The target was S-adenosylmethionine decarboxylase proenzyme from Pseudomonadota.

Target sequence: MDALVSPLGMVSDNSPSEAQSVDTHGEAKDYFVERDGVRFAGTHLIVDLWGATNLDDPAHIDSVLREAAIETGATILHGHFHHFSPNGGVSGVLVLAESHVSIHTWPERSYAALDIFVCGICNPYLAVPVLKKGFQPERVQLAEHKRGLIG

Starting minibinder, 72 residues: GLSVKIYVNFRGIYLVEFEFDEDGNLRFIIEPNPDAKEPADNESFADLIQWISANMAKLRAAGRRLLREAAQ

Backbone model:
């Protein structure tokens, strides 16, 4: 089934969230949010980057993930990025006030596996353009799970 | 389990496959369209992600309708 929805080339009107955003959701620790008729604790994106570059440089990876996390609206508490050896890849994590971002890279396969879990007031999709810019993948695969989903 | 797919060609630049399953999971793959007349650059990718985020409710509704039809 091809092209069920044909997008306009540009988002219709989009203004950045100005007058209608955020201030109604500010104290959501331990509170579930509701979107699209469902209630949940947070959104978890599993991200696969194929054909990617810059995957064996822990300082670069650290910088990209911190920028990505900030774009989601999350607060970074701590991070650690372990470089196994030259060309051995990096395993890293950012601990966020709301949850986490993690990465594992396989430079020899041009592949990175990430997961981005943020609370319901943060938007993990905003991390994805930062990852695309920082790692230049040929293909991006995403899986989204609502965590703590209530009927 | 049962799943259904929706295909989107975003501005001729990106080919996107959305897959929905009966447990409510959503997976999707984004690839540049090899026949694109515009570049698959950082700006167009951000536009796609913004479009996906803004249209997620419609995509999920379409996915659930297709799942119901496939279950018949």
């Amino acid at each position: 089934m091809d092209a069920l929805v044909s997008p306009l080339g540009m988002v219709s009107d989009n203004s950045p969230s100005e007058a209608q955003s955020v201030d109604t959701h500010g104290e959501a620790k331990d509170y579930f949010v509701e979107r699209d008729g469902v209630r949940f604790a947070g959104t978890h994106l599993i991200v696969d980057l194929w054909g990617a570059t810059n995957l064996d440089d822990p300082a670069h990876i650290d910088s990209v993930l911190r920028e990505a996390a900030i774009e989601t609206g999350a607060t970074i508490l701590h991070g650690h990025f372990h470089h196994f050896s030259p060309n051995g890849g990096v395993s890293g994590v950012l601990v966020l006030a709301e949850s986490h971002v993690s990465i594992h890279t396989w430079p020899e396969r041009s592949y990175a596996a990430l997961d981005i879990f943020v609370c319901g007031i943060c938007n993990p999709y905003l991390a994805v353009p930062v990852l695309k810019k920082g790692f230049q993948p040929e293909r991006v695969q995403l899986a989204e799970h609502k965590r703590g989903l209530i009927g | 389990g049962l799943s259904v797919k929706i295909y989107v060609n975003f501005r001729g630049i990106y080919l996107v496959e959305f897959e929905f399953d009966e447990d409510g999971n959503l997976r999707f793959i984004i690839e540049p369209n090899p026949d694109a007349k515009e570049p698959a650059d950082n700006e167009s990718f951000a536009d796609l992600i913004q479009w996906i985020s803004a249209n997620m409710a419609k995509l999920r509704a379409a996915g659930r309708r297709l799942l119901r039809e496939a279950a018949q």

All structures and binding outcomes below were computed, not measured.

## Candidate 1: Asn42 to Val

With binder Asn42 changed to Val, the predicted interface was worse than that of the starting design, which remained the baseline. From the binder's helix, Asn42 had hydrogen-bonded to target Lys132 and rested against target Lys133. Valine kept only the Lys133 contact, and the binder shifted. Its nonpolar side chain cannot form a hydrogen bond, which probably accounted for the loss.

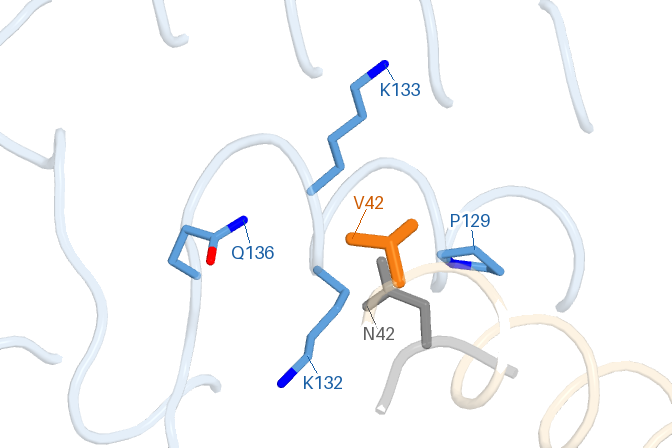
Binder Asn42 (old side chain, gray) to Val (new side chain, orange), with target Pro129, Lys132, Lys133 and Gln136 in blue. Dashes in these pictures mark polar contacts in a single prediction; the text goes by what most predictions agree on, which may be fewer bonds.

## Candidate 2: Asn42 to Trp

Grafting Asn42 to Trp onto the baseline greatly loosened its predicted grip. Like valine, tryptophan lay against target Lys133, gave up the hydrogen bond to target Lys132 and moved the binder. The heavier penalty may have come from fitting a bulky ring where a small polar group had sat. Asn42 stayed.

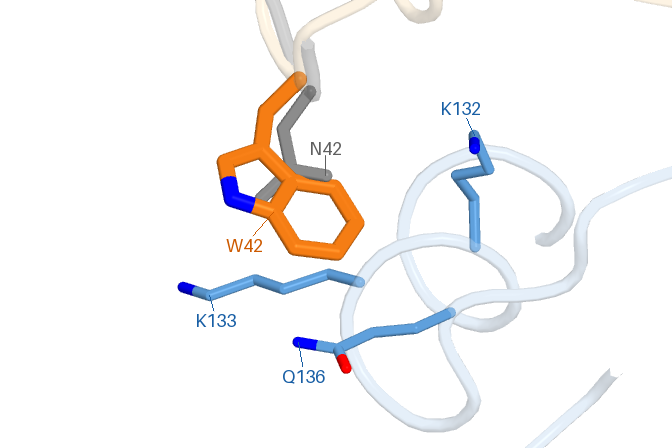
Binder Asn42 to Trp, beside target Lys132, Lys133 and Gln136.

## Candidate 3: Phe28 to Ile

Phe28 to Ile was evaluated for its effect on binding, and the prediction was favorable. In the binder's third strand, Phe28 had formed a backbone hydrogen bond with target Leu142 while touching both Leu142 and Tyr125. Isoleucine preserved both interactions with Leu142 but no longer reached Tyr125. A lost contact does not itself explain a gain; possibly the smaller, beta-branched side chain suited the strand and let the binder settle better. This candidate became the baseline.

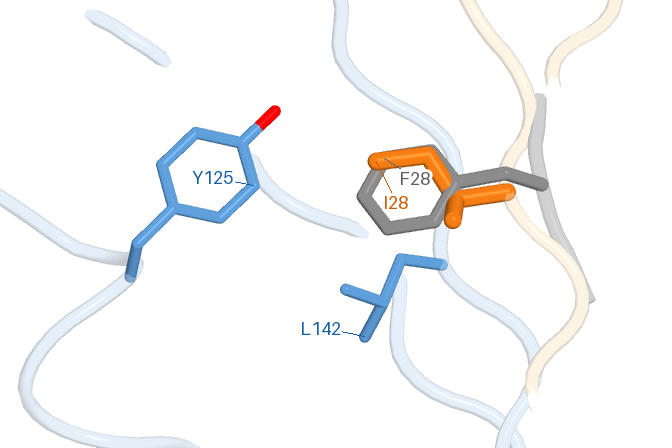
Binder Phe28 to Ile, with target Tyr125 and Leu142.

## Candidate 4: Asn9 to Ile, Asn25 to Gly

For Asn9 to Ile with Asn25 to Gly, predicted affinity was flagged as up. In the binder's first strand, Asn9 had lacked a steady partner, whereas Ile9 made a backbone hydrogen bond with target Leu4. In the third strand, Gly25 gave up asparagine's hydrogen bond and packing with target His145 and only grazed target Glu144.

As the binder repositioned, its Arg11 met target Met1 and its Asn42 gained a hydrogen bond to target Gln136. Neither edit could be credited alone, and both entered the baseline.

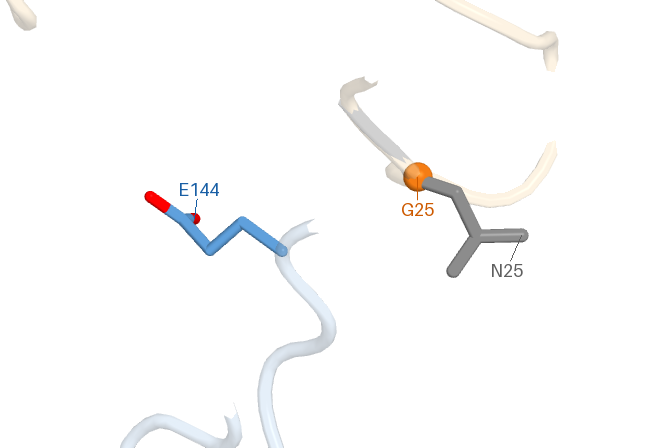
Binder Asn25 to Gly near target Glu144, with the old binder laid onto the new pose.

## Candidate 5: Ala57 to Gly

Ala57 to Gly left predicted affinity essentially as it was. This position on the binder's helix only brushed target Asp36, with or without its methyl group. The pose changed, and the links from binder Arg11 to target Met1 and binder Asn42 to target Gln136 disappeared, suggesting that neither was essential. The edit was not kept.

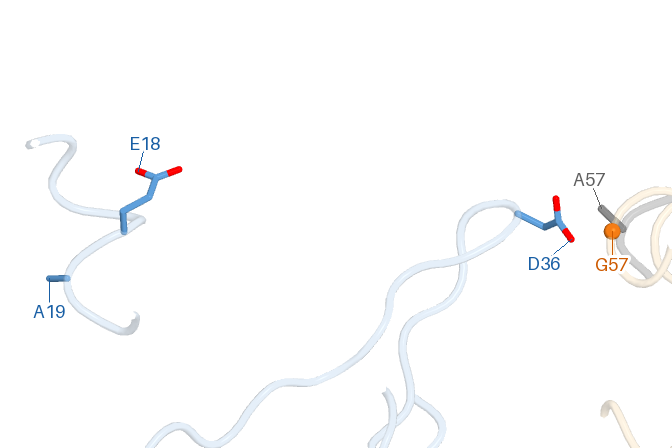
Binder Ala57 to Gly, with target Glu18, Ala19 and Asp36.

## Candidate 6: Met56 to Arg

Met56 to Arg, when placed in the baseline, left modelled binding about where it was. Arginine retained this helix position's contact with target Tyr125 and added a salt bridge to target Glu144. In the shifted pose, binder Ile52 also reached Tyr125, but binder Arg11 and Asn42 lost target Met1 and Gln136, respectively. The cost of drawing charged groups out of water may have offset the new bridge. Met56 was retained.

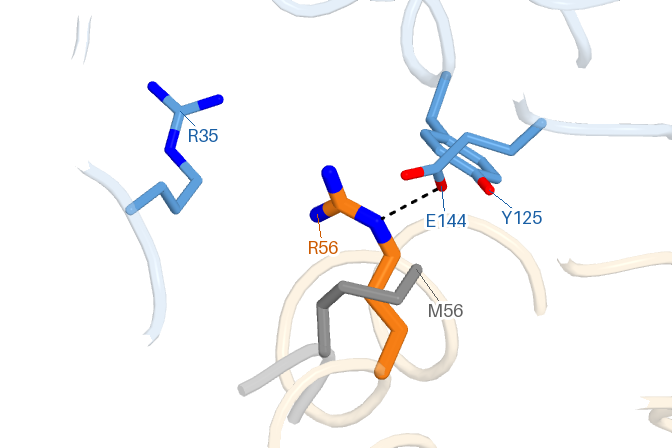
Binder Met56 to Arg, with target Arg35, Tyr125 and Glu144.

## Candidate 7: Trp51 to Tyr, Lys58 to Arg

The predicted interface for Trp51 to Tyr with Lys58 to Arg was roughly equal to the baseline's. Both edits lay in the binder's helix. Position 51 traded faint contacts with target Met1 and Ala3 for faint ones with Met1 and Val11. Lys58 had skimmed target Ser15, while Arg58 lay against target Asp13 and Asn14 and hydrogen-bonded to the latter. These additions brought no evident benefit, and neither edit was kept.

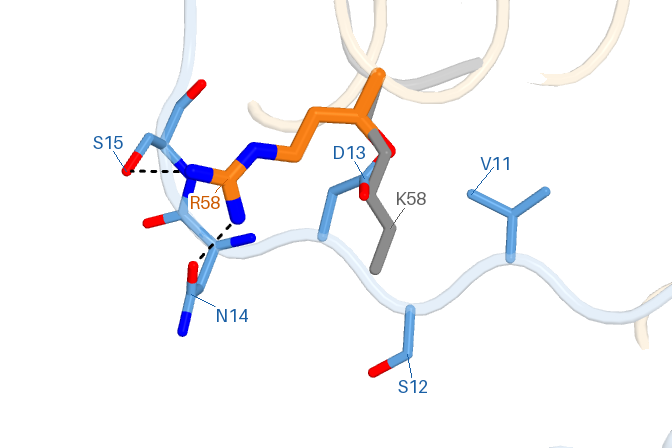
Binder Lys58 to Arg, alongside target Val11 through Ser15.

## Candidate 8: Tyr7 to Ala

Grafting Tyr7 to Ala onto the baseline left its computed grip about the same. Tyr7, in the binder's first strand, had leaned on target Ser6 and shared a backbone hydrogen bond with it; alanine had no lasting contact. The binder moved, again losing its links to target Met1 and Gln136. Contacts with the target's N-terminal stretch thus appeared dispensable. The baseline stood.

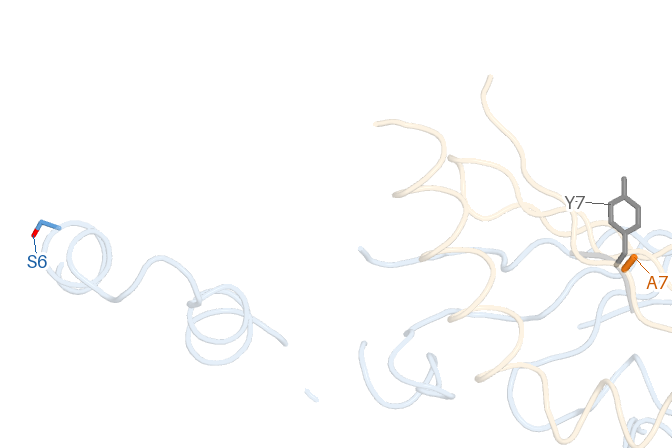
Binder Tyr7 to Ala, with target Ser6.

## Candidate 9: Phe45 to Trp

Phe45 to Trp was assessed for binding, and the computed call was strongly unfavorable. From the binder's helix, Phe45 had nestled among target Val128, Pro129, Lys132 and Val140, a largely nonpolar patch between helix and strand. Tryptophan touched the same residues, but binder Asn42 lost its hydrogen bonds to target Lys132 and Gln136, and binder Arg11 left target Met1.

New contacts from binder Arg27 to target Gln141 and binder Ile52 to target Tyr125 did not compensate. The larger ring probably overfilled the site and disturbed Asn42, one helical turn away. Phe45 stayed.

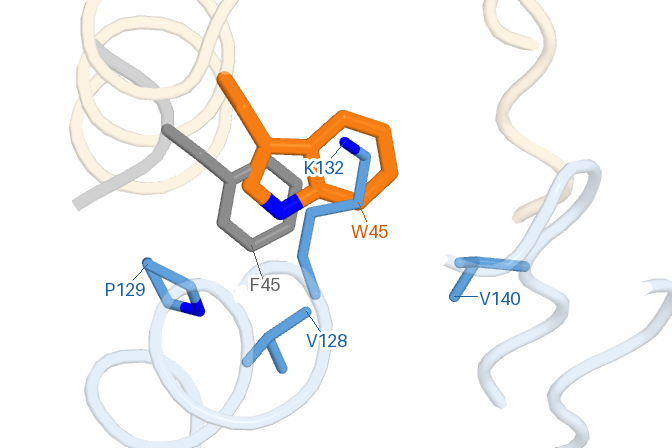
Binder Phe45 to Trp, among target Val128, Pro129, Lys132 and Val140.

## Candidate 10: Lys5 to Asn, Arg27 to Glu

For Lys5 to Asn with Arg27 to Glu, predicted affinity was flat. Position 5, in the binder's first strand, had no stable target contact in either form. In the third strand, position 27 exchanged packing against target Ala143 for a hydrogen bond to target Gln141. Binder Ala40 also gained a backbone hydrogen bond to target Lys132. The trade seemed even, and neither edit was carried forward.

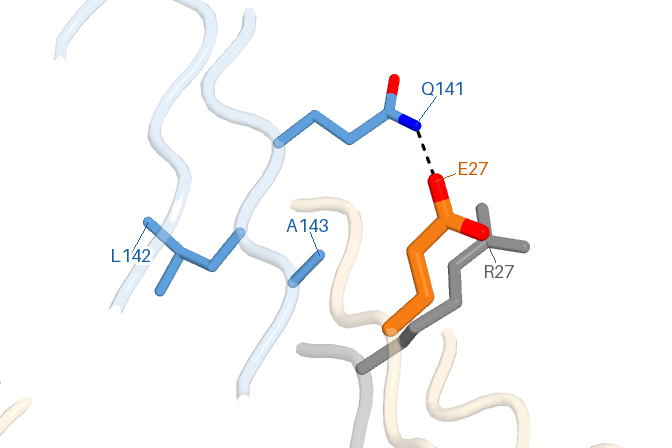
Binder Arg27 to Glu, with target Gln141, Leu142 and Ala143.

## Candidate 11: Pro32 to Ala

Pro32 to Ala made little difference to expected affinity. Both residues, in the binder's third strand, made only glancing contact with target Glu138. Proline restricts the backbone and lacks an amide hydrogen, but neither property seemed important at this fringe of the interface. The baseline kept Pro32.

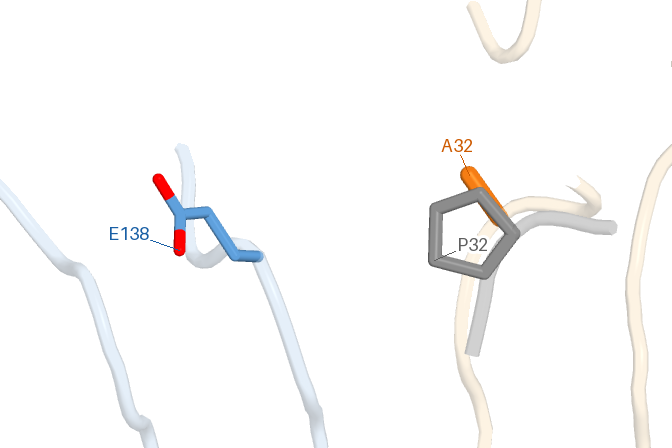
Binder Pro32 to Ala, near target Glu138.

## Candidate 12: Ser53 to Leu

Ser53 to Leu, when placed in the baseline, shifted predicted binding favorably. Serine had hydrogen-bonded from the binder's helix to target Asn123. Leucine instead packed against both Asn123 and target Tyr125 as the pose adjusted. Covering the aromatic ring with a nonpolar side chain was probably worth more than the polar bond, and leucine's preference for helices may have helped. The edit joined the baseline.

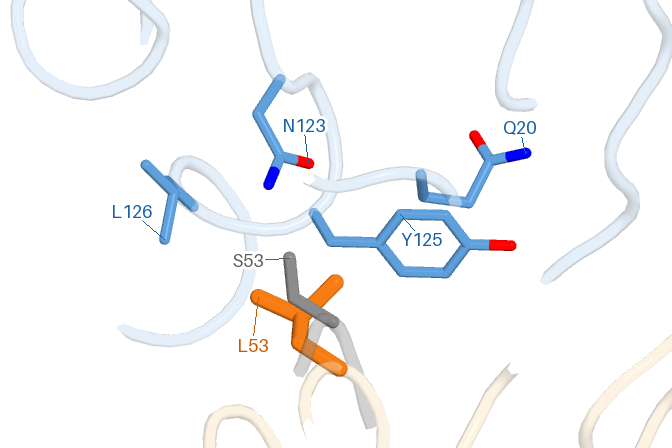
Binder Ser53 to Leu, with target Gln20, Asn123, Tyr125 and Leu126.

## Candidate 13: Ala62 to Val

With Ala62 to Val, the modelled interface was on a par with the baseline's. Neither residue, late in the binder's helix, engaged the target consistently, so the extra nonpolar bulk apparently had nothing to cover. The edit was set aside.

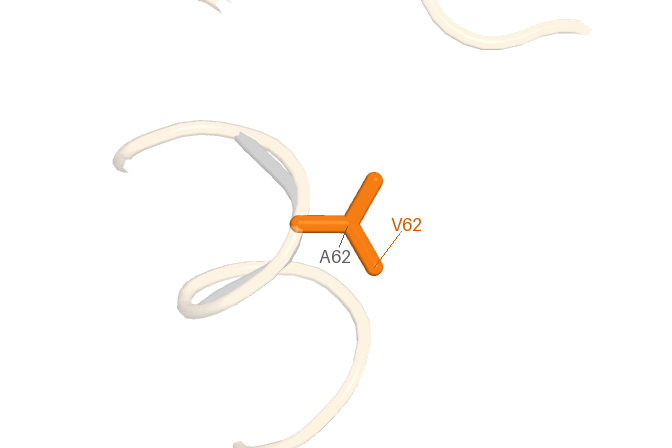
Binder Ala62 to Val, with the old binder laid onto the new pose and no target residue close enough to draw.

## Candidate 14: Arg65 to Leu

Introducing Arg65 to Leu left the baseline's predicted grip essentially unchanged. One turn farther along the binder's helix, neither arginine nor leucine held a target contact, which likely explained why removing the charge mattered so little. Arg65 remained.

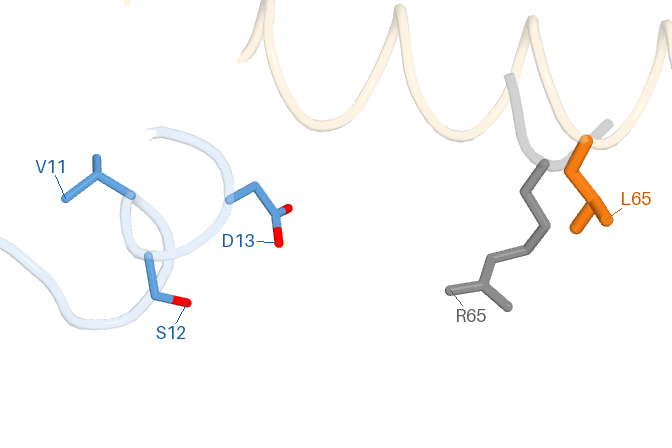
Binder Arg65 to Leu, with target Val11, Ser12 and Asp13.

## Candidate 15: Ile9 to Asn, Lys58 to Arg

Ile9 to Asn and Lys58 to Arg were evaluated together, and the binding prediction was neutral. In this baseline, binder Ile9 no longer had a steady target contact, and the restored asparagine only grazed target Ala3 and Val5 in a shifted pose. Helix position 58 had no regular partner either way. Ile9 therefore looked unnecessary here, hinting that Gly25 had mattered more in candidate 4, although no variant isolated it. The baseline was unchanged.

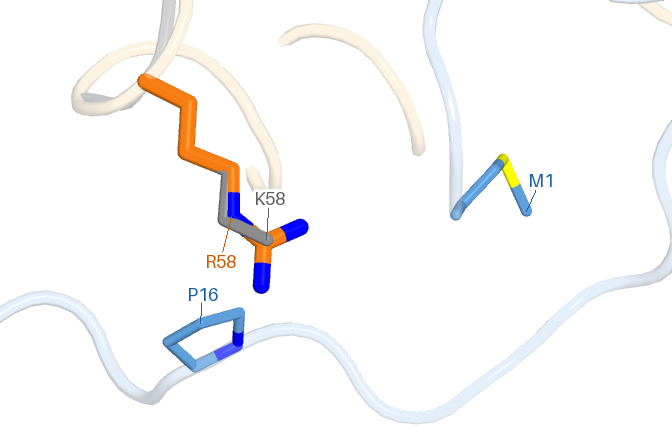
Binder Lys58 to Arg with target Met1 and Pro16, the old binder laid onto the new pose.

## Candidate 16: Leu53 to Pro

For Leu53 to Pro, predicted affinity was sharply down. Proline still touched target Tyr125 but lost target Asn123. The binder shifted, its Met56 leaving Tyr125 as its Ile52 arrived there. Proline cannot donate the backbone hydrogen bond that a helix needs, so it probably distorted the segment facing this tyrosine. Leu53 was retained.

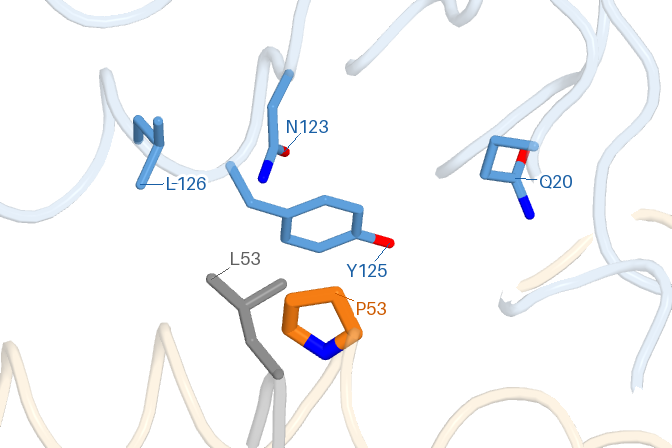
Binder Leu53 to Pro, with target Gln20, Asn123, Tyr125 and Leu126.

## Candidate 17: Lys58 to Leu, Arg60 to Lys

Lys58 to Leu with Arg60 to Lys left computed affinity much as it was. On the binder's helix, position 58 still had no persistent contact. Lys60 reproduced arginine's salt bridge to target Glu144, as well as its closeness to the like charge of target Lys146. Either positive side chain seemed to serve, and neither edit was adopted.

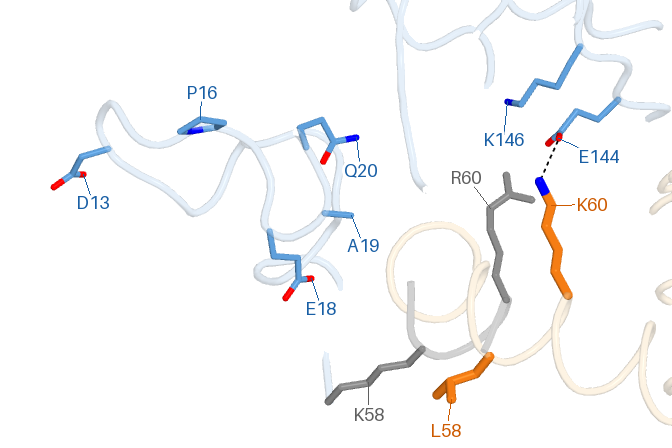
Binder Arg60 to Lys and Lys58 to Leu, with target residues including Asp13, Glu18, Glu144 and Lys146.

## Candidate 18: Glu31 to Arg

Placed in the baseline, Glu31 to Arg left predicted binding about level. Glu31, in the binder's third strand, had rested against target Arg139; after a shift in pose, arginine only brushed target Glu138 and Arg139. Tolerance of a charge reversal suggested that charge pairing contributed little here. Glu31 stayed.

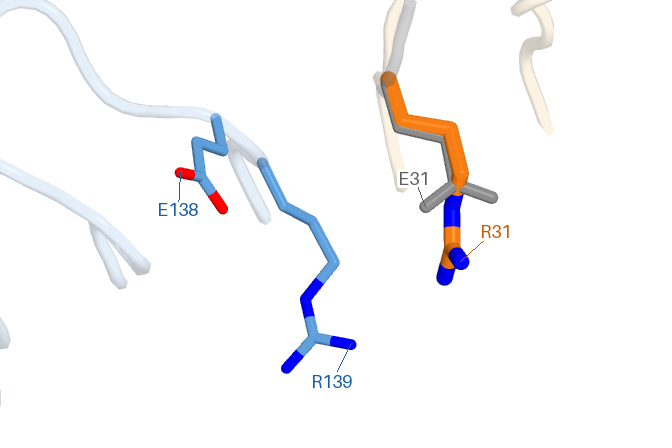
Binder Glu31 to Arg, with target Glu138 and Arg139.

## Candidate 19: Ile9 to Asp, Ile28 to Phe

The predicted interface for Ile9 to Asp with Ile28 to Phe was worse than the baseline's. Position 9, in the binder's first strand, had no steady contact before or after. Phe28 kept the backbone bond and packing with target Leu142 and again reached target Tyr125. The result agreed with the preference for isoleucine in candidate 3, though a cost from Asp9 could not be excluded. Both edits were dropped.

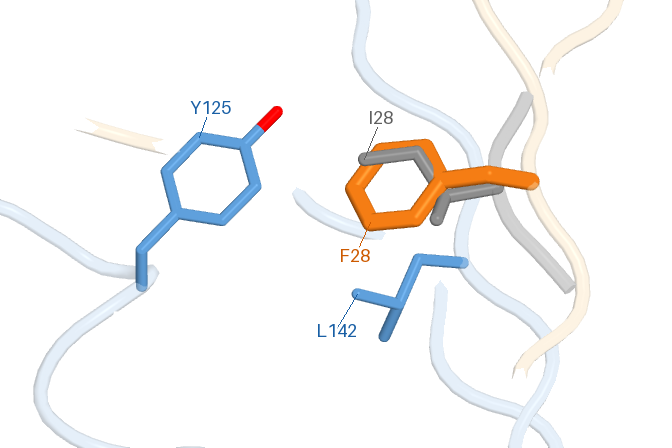
Binder Ile28 to Phe, with target Tyr125 and Leu142.

## Final design and what the predictions favored

The best design was candidate 12, carrying Asn9 to Ile, Asn25 to Gly, Phe28 to Ile and Ser53 to Leu. It ranked far above the start in predicted binding, and its interface was modelled with confidence.

Final sequence: GLSVKIYVIFRGIYLVEFEFDEDGGLRIIIEPNPDAKEPADNESFADLIQWILANMAKLRAAGRRLLREAAQ

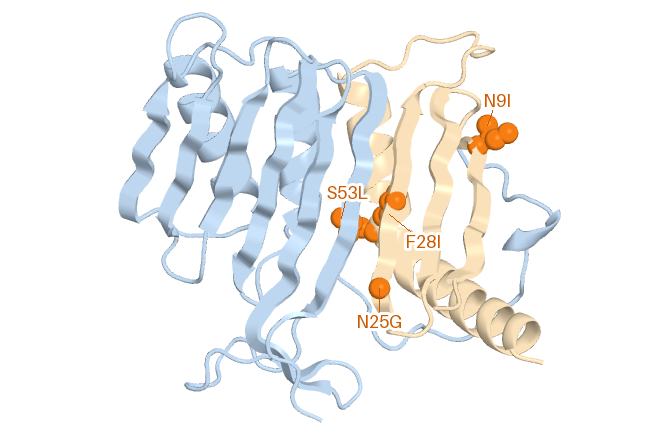
The final complex, with the target pale blue, the binder pale orange and side chains that differ from the start as orange spheres.

The predictions favored a binder that paired one strand with the target and laid a helix beside it. Binder Leu26, Ile28 and Ile30 made backbone hydrogen bonds with target Glu144, Leu142 and Val140, respectively, while binder Ile29 lay against target Arg139 and Gln141. At position 28, branched isoleucine was preferred to phenylalanine.

Along the binder's helix, they favored a small hydrogen-bonding side chain, Asn42, facing target Lys132, and a ring no larger than that of Phe45 against target Val128, Pro129 and Val140. Binder Ala46 and Ile49, never varied, extended this nonpolar face. Target Tyr125 was better served by leucine than serine at binder position 53, and accepted either long side chain, methionine or arginine, at 56. Arginine or lysine at 60 paired with target Glu144.

The choices to avoid were valine or tryptophan at binder position 42, tryptophan at 45 and proline at 53. Edits at the fringes, or aimed solely at the target's N-terminal stretch, offered little predicted return.